The patch of Gp53 that this nanobody covered was a mix of helix, strand and loop. Much of it was aromatic or aliphatic, with a few charged side chains and some exposed backbone available for hydrogen bonds. Every structure and every effect on binding that follows was computed, so take each as a plausible guess rather than a measurement.

The target was this sequence: MTTIDITTLTTIERSIILYAESCSVDYGGLLEGMRMNDDDLTALRKFQDAGLLSFGRIPAKLLGPLSDFGRKPTYWITFTDDAWQLAHALRRQRAARGSASRTKVDEVLAEREAA

The nanobody began as: EVQLVESGGGVVQPGGSLRLSCAASGFTDGILFMYWYRQAAGIERELIASILNNGRINYVDSVKGRFTISRDNSENTMYLQMNSLRAEDTGLYYCARIVFLSIPSGELELYWGQGTLVTVSS

Predicted complex (target, then binder):
Amino acid sequence: MTTIDITTLTTIERSIILYAESCSVDYGGLLEGMRMNDDDLTALRKFQDAGLLSFGRIPAKLLGPLSDFGRKPTYWITFTDDAWQLAHALRRQRAARGSASRTKVDEVLAEREAA
Amino acid sequence: EVQLVESGGGVVQPGGSLRLSCAASGFTDGILFMYWYRQAAGIERELIASILNNGRINYVDSVKGRFTISRDNSENTMYLQMNSLRAEDTGLYYCARIVFLSIPSGELELYWGQGTLVTVSS
């Protein structure tokens, strides 16, 4: 039983899943390794171990042909439906904050729901 | 058997238009990008346009606004509408498609067509 609870995700985990979601939408799941550090990769491995997604390195023979539009991807990623739902939930959470401080808006909304 | 076949190349004057087609057969499944590349004499092959299976499209800056990639509803044929053609657009145009042979193992394969020649000259 390995379920990712959105409330327990770290800042790094939230950031990398949203980056990966953007790459899945815009670039077919090809990710640039230069934009990811070891903590990012650890987060992706945690999500993979939980069955949320799969990722791996692009084979060396394909790195040249898959360089595109100023990008040099070195990893591939595939989302399950649960990964898409998680990313969409995180996107909705960010949108509810708008341009205002997350703390202030989140507190007001939580108080209204509890009332 | 996997095949990609380009057609529609030819000779046009600057400012002219051509429509390229890429017919695909033998593909079954996987994560699929469809690409257009071009290659001028003495230069490495250049990616110019892509369309993902979700419909997302990308172009390099040099063709943006002049070229339009599209596909039919069956996803078996991809098109490149080329308008306002310039001499620097001359070259061999290739379509390509990437698939996963096996998602768990991460095996990716890139398939190429034979190319169709576009010549822009006055």

At the outset, the binder's CDR1 and CDR2 gathered around the target's V25 to L30, its framework lay against the target's P65, D68 and F69, and CDR3 reached target residues including L62, L66, W76 and T78. Each mutant was built on the running best, initially this design, and compared with it.

The swaps N58W and F100W, applied together, yielded a looser predicted binder. In CDR2, N58 had hydrogen-bonded to the backbone of target D26 and touched target F69, while F100 in CDR3 had rested on the target's W76 and T78. The mutant could not be placed reliably. Tryptophan may have been too bulky at either site.

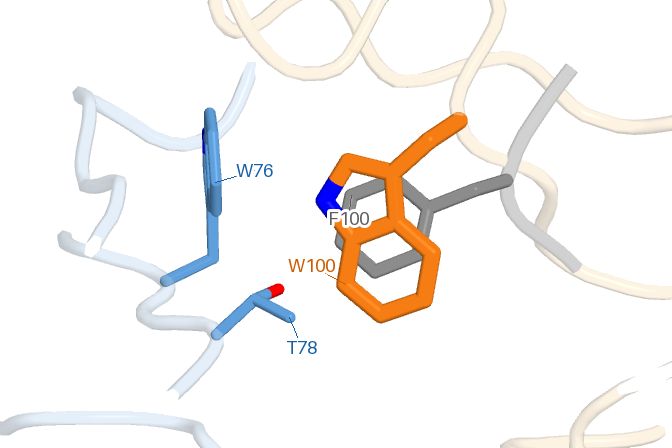
F100W is shown beside target W76 and T78, with the old side chain gray, the new one orange and the target's residues blue. The close-ups each come from a single predicted structure, whose polar contacts are dashed; the description keeps to bonds found in a majority of the models.

The CDR2 pair L52Q and R56K underperformed the running best in the prediction. The binder's L52 had lain across target D26, Y27 and G28, and its R56 had formed a salt bridge with that aspartate. No dependable pose emerged. Glutamine is more polar than leucine, and lysine keeps arginine's charge without its forked hydrogen-bonding group, so either could have mattered.

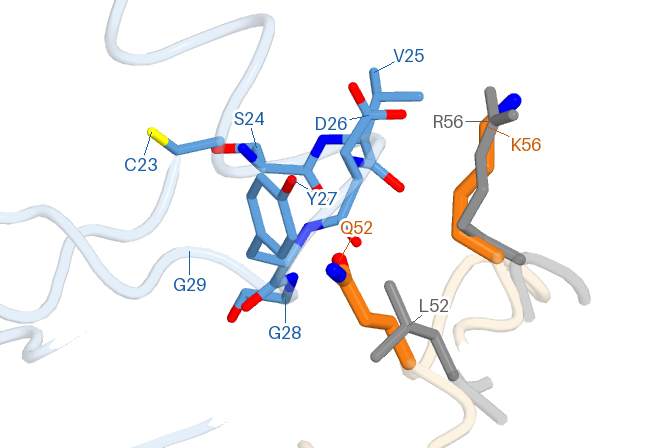
L52Q and R56K are laid onto the earlier pose, beside target C23 through G29.

The L108D variant was predicted to bind less avidly than the running best. This CDR3 leucine had touched the target's L62, and with aspartate there the complex became uncertain. Presumably a charged group that prefers water was a poor partner for a greasy side chain.

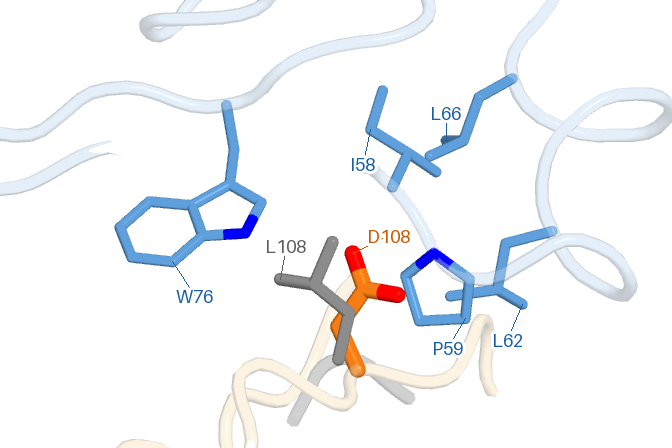
L108D is laid onto the earlier pose, near target I58, P59, L62 and W76.

With F100I alone, modelled binding was impaired. The binder gave up the ring that had met target W76 and T78, and no convincing pose remained. A shorter, branched side chain may have fitted less well in the interface as it then stood.

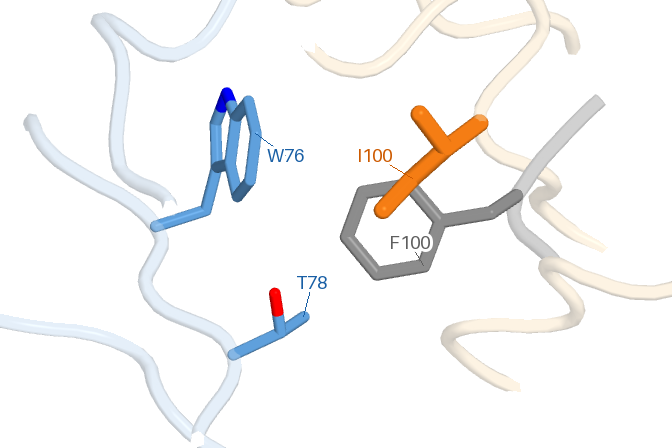
F100I appears with target W76 and T78.

Y59R, in CDR2, yielded a binder predicted to be about equivalent to the running best. Tyrosine and arginine each only grazed target F69, which may be why so different a side chain mattered so little. Elsewhere, binder F33 lost contact with target L30. The swap was not kept.

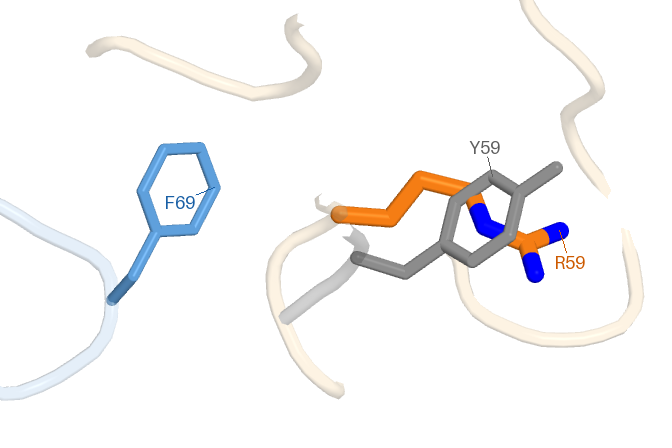
Y59R is drawn near target F69.

Taken together, the CDR3 swaps F100S and I103E fell short of the running best in computed binding. Binder F100 had covered target W76 and T78, whereas binder I103 had no lasting partner. The new pose was unresolved. Small, polar serine plausibly offered too little hydrophobic surface, although the added charge could also have hurt.

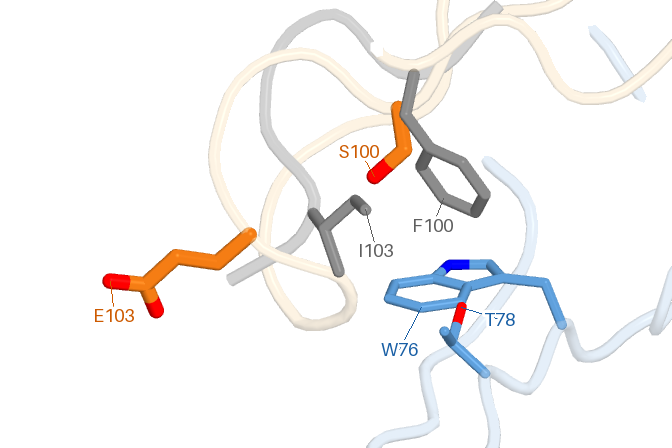
F100S and I103E are shown with target W76 and T78.

The F33G variant was expected to bind more avidly, and it became the running best. In CDR1, F33 had pressed against target Y27, G28 and L30. Glycine kept none of this, and binder Y35 also let go of target L66. Lost contacts do not explain a gain, though perhaps the ring had crowded the site.

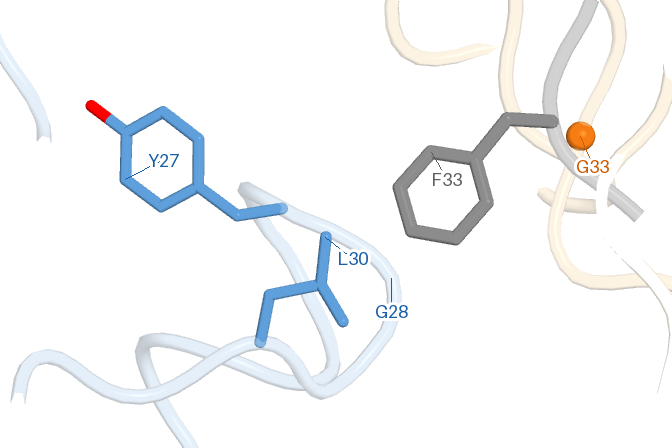
F33G is seen beside target Y27, G28 and L30.

With S50L and L52Q in CDR2, predicted binding was severely impaired. The binder's small S50 had sat against target F69, and its L52 against target Y27 and G28. The mutant had no trustworthy placement. Added bulk at the former or polarity at the latter could have been responsible.

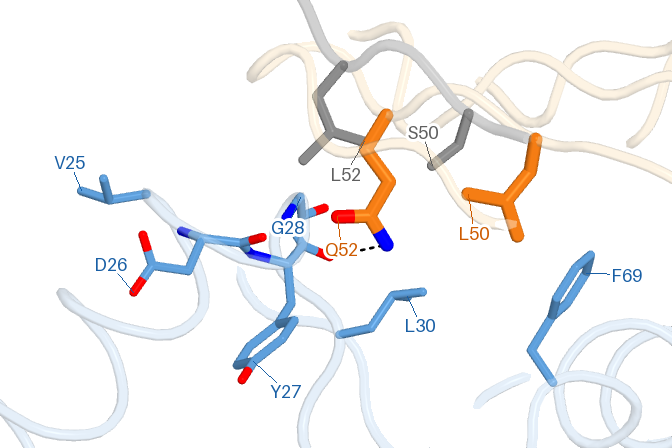
S50L and L52Q appear with target V25 through G28, L30 and F69.

N58G, applied on its own, yielded a looser binder in the model. In the running best, this CDR2 asparagine had leaned on target F69. Glycine removes the side chain and frees the backbone, and either change might have left this version of the binder without a clear pose.

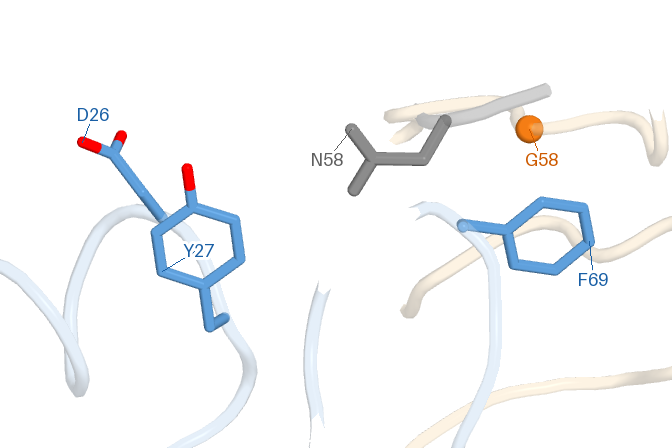
N58G is shown near target D26, Y27 and F69.

The combination of L52F and L108V was predicted to underperform the running best. Binder L52 had met target Y27 and G28, and binder L108 was by now nestled among target I58, P59, L62 and W76. The resulting geometry was uncertain. Both swaps preserved hydrophobic character, suggesting that size or shape mattered at one site or both.

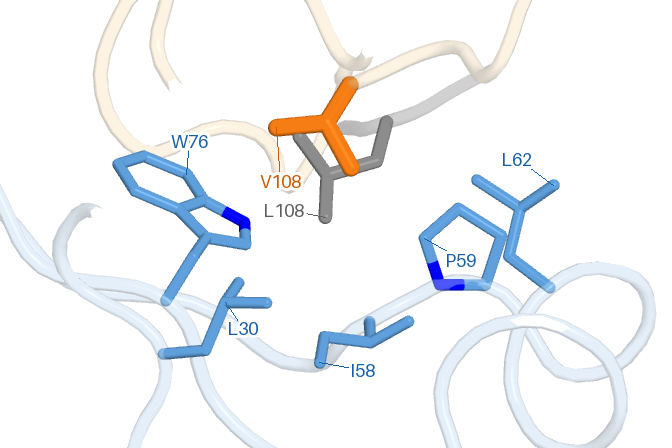
L108V is drawn with target L30, I58, P59, L62 and W76.

The I103L variant was predicted to bind more avidly and was carried forward. At this CDR3 position, isoleucine had made no persistent contact, and leucine merely brushed target T78. Binder L110 meanwhile parted from target L62. These contacts offer little explanation for the gain.

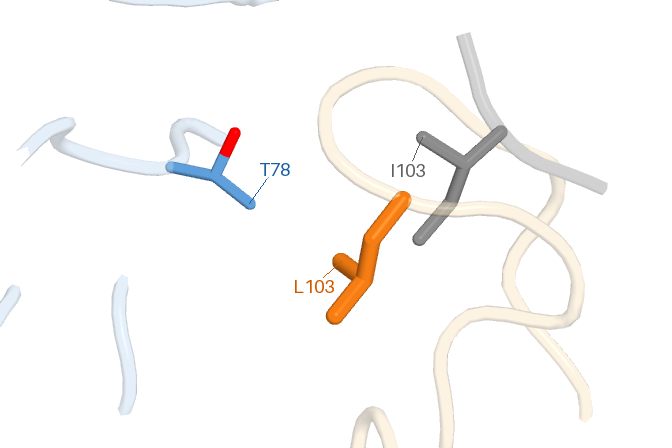
I103L appears near target T78.

For N58G with P104E, computed binding was impaired. Binder position 58 lost its hydrogen bond to the target's D26 backbone and its contact with F69, now just skimming target V25. In CDR3, proline had lightly touched target S54 and W76, while glutamate found no steady partner. The binder shifted: its L110 regained target L62, but its Y37 lost packing against target P65, and its S50 and V60 left target F69. Both swaps could have loosened their loops.

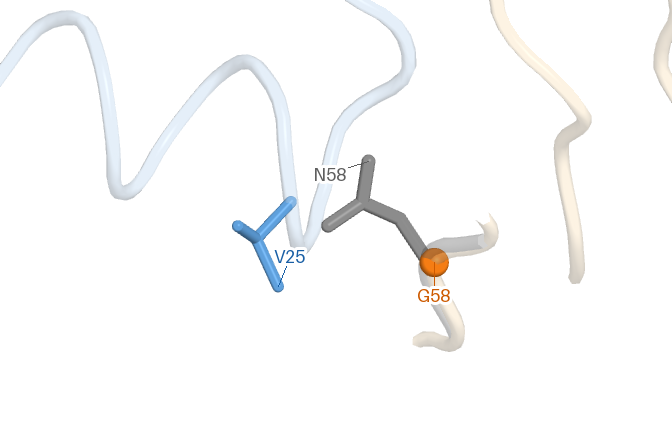
N58G is shown near target V25, with the old binder laid onto the new pose.

I57T and F100I together yielded a tighter predicted binder, the new running best. Position 57 in CDR2 held no stable target contact before or after. Binder I100 kept target W76 but not T78. Nearby, binder P104 gained a backbone hydrogen bond to target S54 and binder L110 met target L62, while the salt bridge from binder E109 to target K61 disappeared. F100I alone had hurt earlier, so its effect may have depended on I57T or on the swaps kept in between.

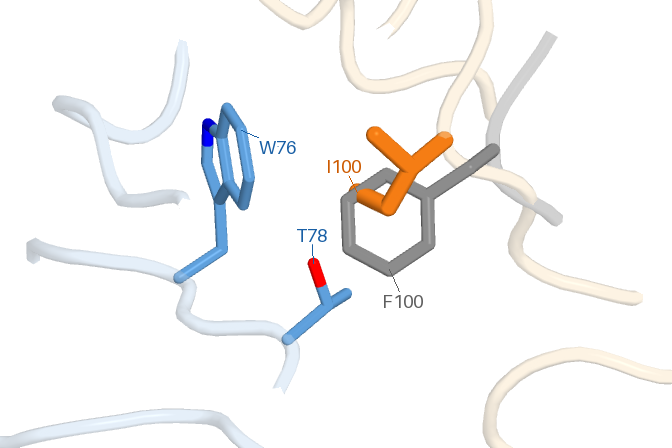
F100I is seen against target W76 and T78.

L32V, in CDR1, fell far below the running best in the prediction. Leucine had only glanced off target G28 and T78, yet with valine no reliable complex emerged. Such light contacts hardly account for the loss, and the leucine may instead have supported the loop's shape.

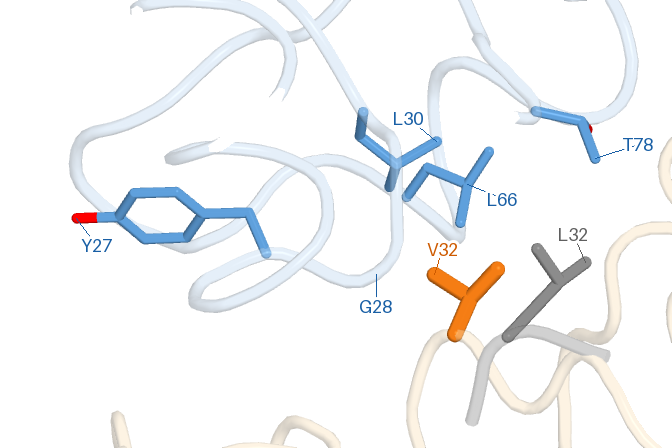
L32V is drawn with target Y27, G28, L30, L66 and T78.

The variant carrying G33I and N58G was expected to bind more avidly, and both swaps were kept. Where glycine had offered nothing, binder I33 settled against target G28 and L30, and binder I98 also reached that leucine. Binder G58 surrendered the hydrogen bond to target D26 and only grazed target F69. Isoleucine may have filled the space without phenylalanine's bulk, but neither swap was tested alone on this running best.

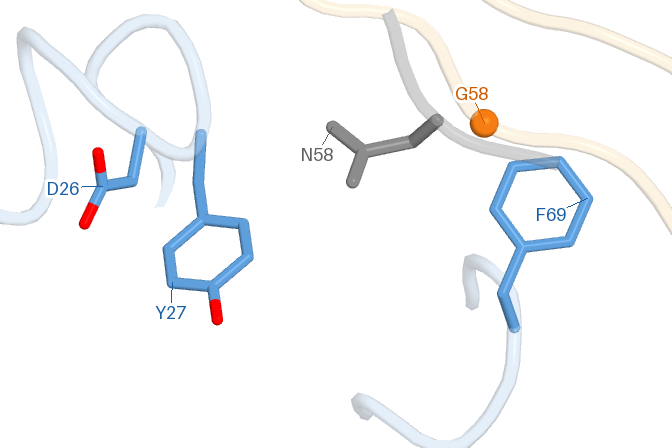
N58G appears beside target D26, Y27 and F69.

With I100R, modelled binding was greatly impaired. The CDR3 isoleucine had rested on target W76, and the arginine mutant could not be positioned with confidence. A long, charged side chain probably suited this largely hydrophobic contact poorly.

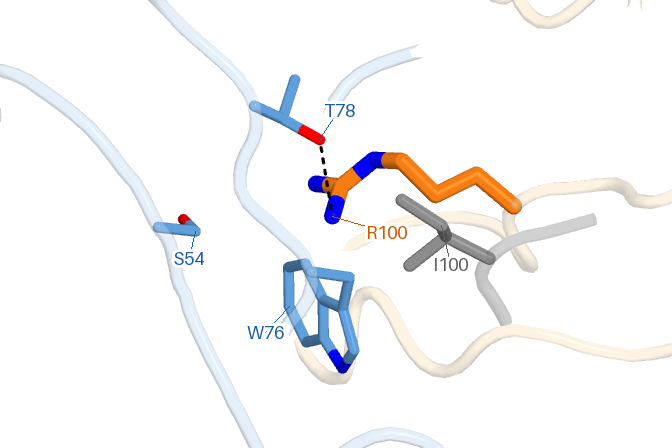
I100R is shown with target S54, W76 and T78.

I98Y, also in CDR3, yielded a much looser predicted binder. Isoleucine had spanned target L30 and L66, whereas tyrosine met target L62 and L66. Elsewhere, the binder's I33, L47 and L52 lost the target's G28, D68 and D26, respectively. The larger ring may have wedged the surfaces apart.

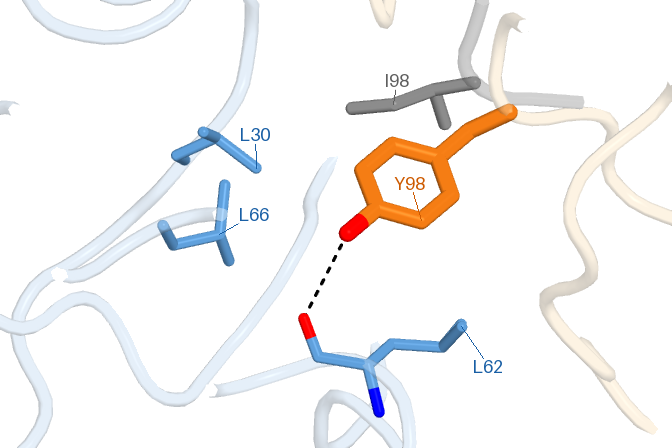
I98Y is drawn among target L30, L62 and L66.

L108V by itself trailed the running best by a wide margin in computed binding. The binder's leucine had fitted among target I58, P59, L62 and W76, but valine reached only W76. The pose moved, bringing binder L47 from target D68 to P65 and separating binder Y37 from that proline. New hydrogen bonds, from binder N54 to target D26 and binder G106 to target W76, apparently could not compensate for a side chain too short for the pocket.

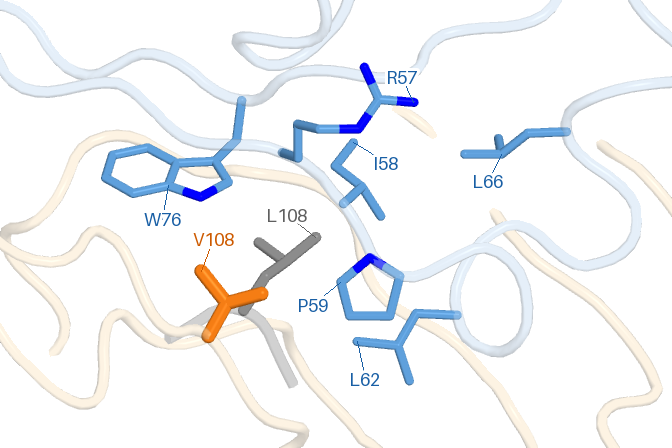
L108V is seen with target R57, I58, P59, L62, L66 and W76.

The I31T variant was predicted to bind more avidly and became the running best. This CDR1 isoleucine had touched target W76 and T78, while threonine made no lasting contact. The binder's L103 now met target W76, its L110 exchanged target L66 for P65, and its I98 lost target L30. Possibly the smaller residue left CDR3 more room to settle.

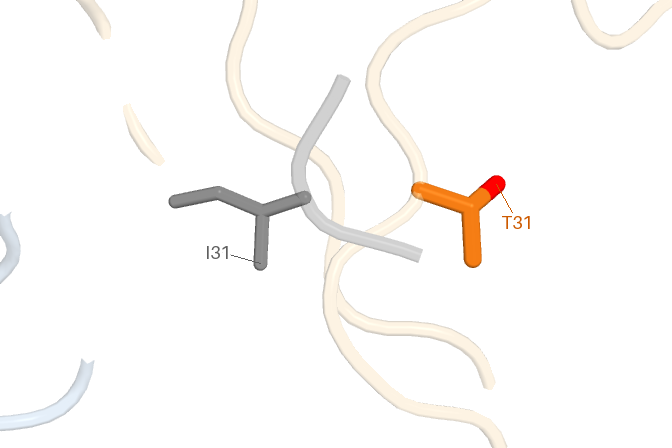
I31T is shown with the old binder laid onto the new pose and no target residue close enough to draw.

That mutant was the best overall, differing from the start by I31T, F33I, I57T, N58G, F100I and I103L. It was predicted to bind far better than the starting design, although its modelled interface was only moderately certain.

Its sequence was: EVQLVESGGGVVQPGGSLRLSCAASGFTDGTLIMYWYRQAAGIERELIASILNNGRTGYVDSVKGRFTISRDNSENTMYLQMNSLRAEDTGLYYCARIVILSLPSGELELYWGQGTLVTVSS

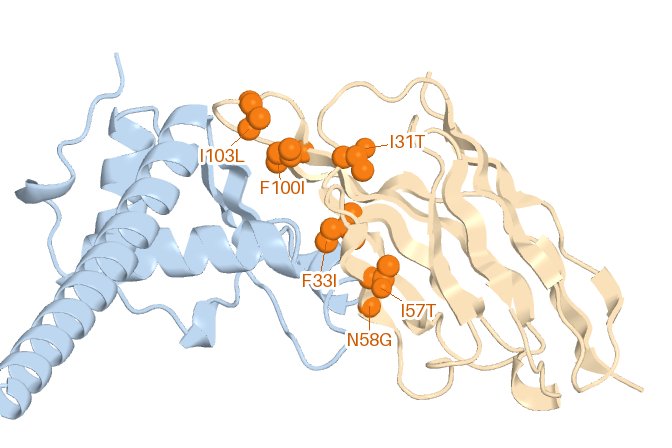
The whole final complex is shown with the target pale blue, the binder pale orange and the side chains that differ from the start as orange spheres.

So what did this surface want from a binder? The predictions favored well-sized aliphatic side chains in CDR3: L108 among target I58, P59, L62 and W76, I98 on target L66, I100 and L103 on target W76, and L110 on target L62 and P65. In CDR1 they favored glycine over phenylalanine at 33, and then isoleucine, when paired with binder G58, against target G28 and L30. The favored CDR2 kept L52 across target D26 to G28, N54 hydrogen-bonded to the target's V25 backbone, and positively charged R56 paired with target D26. The binder's Y35, Y37, L47 and V60, never varied, covered the target's P65 to F69 loop.

The predictions argued against aspartate or valine at binder position 108, arginine at 100, tyrosine at 98 and valine at 32, and no pair that replaced binder L52 helped. They favored F100I and N58G only in company with other swaps, so such changes are best judged in the design that will carry them.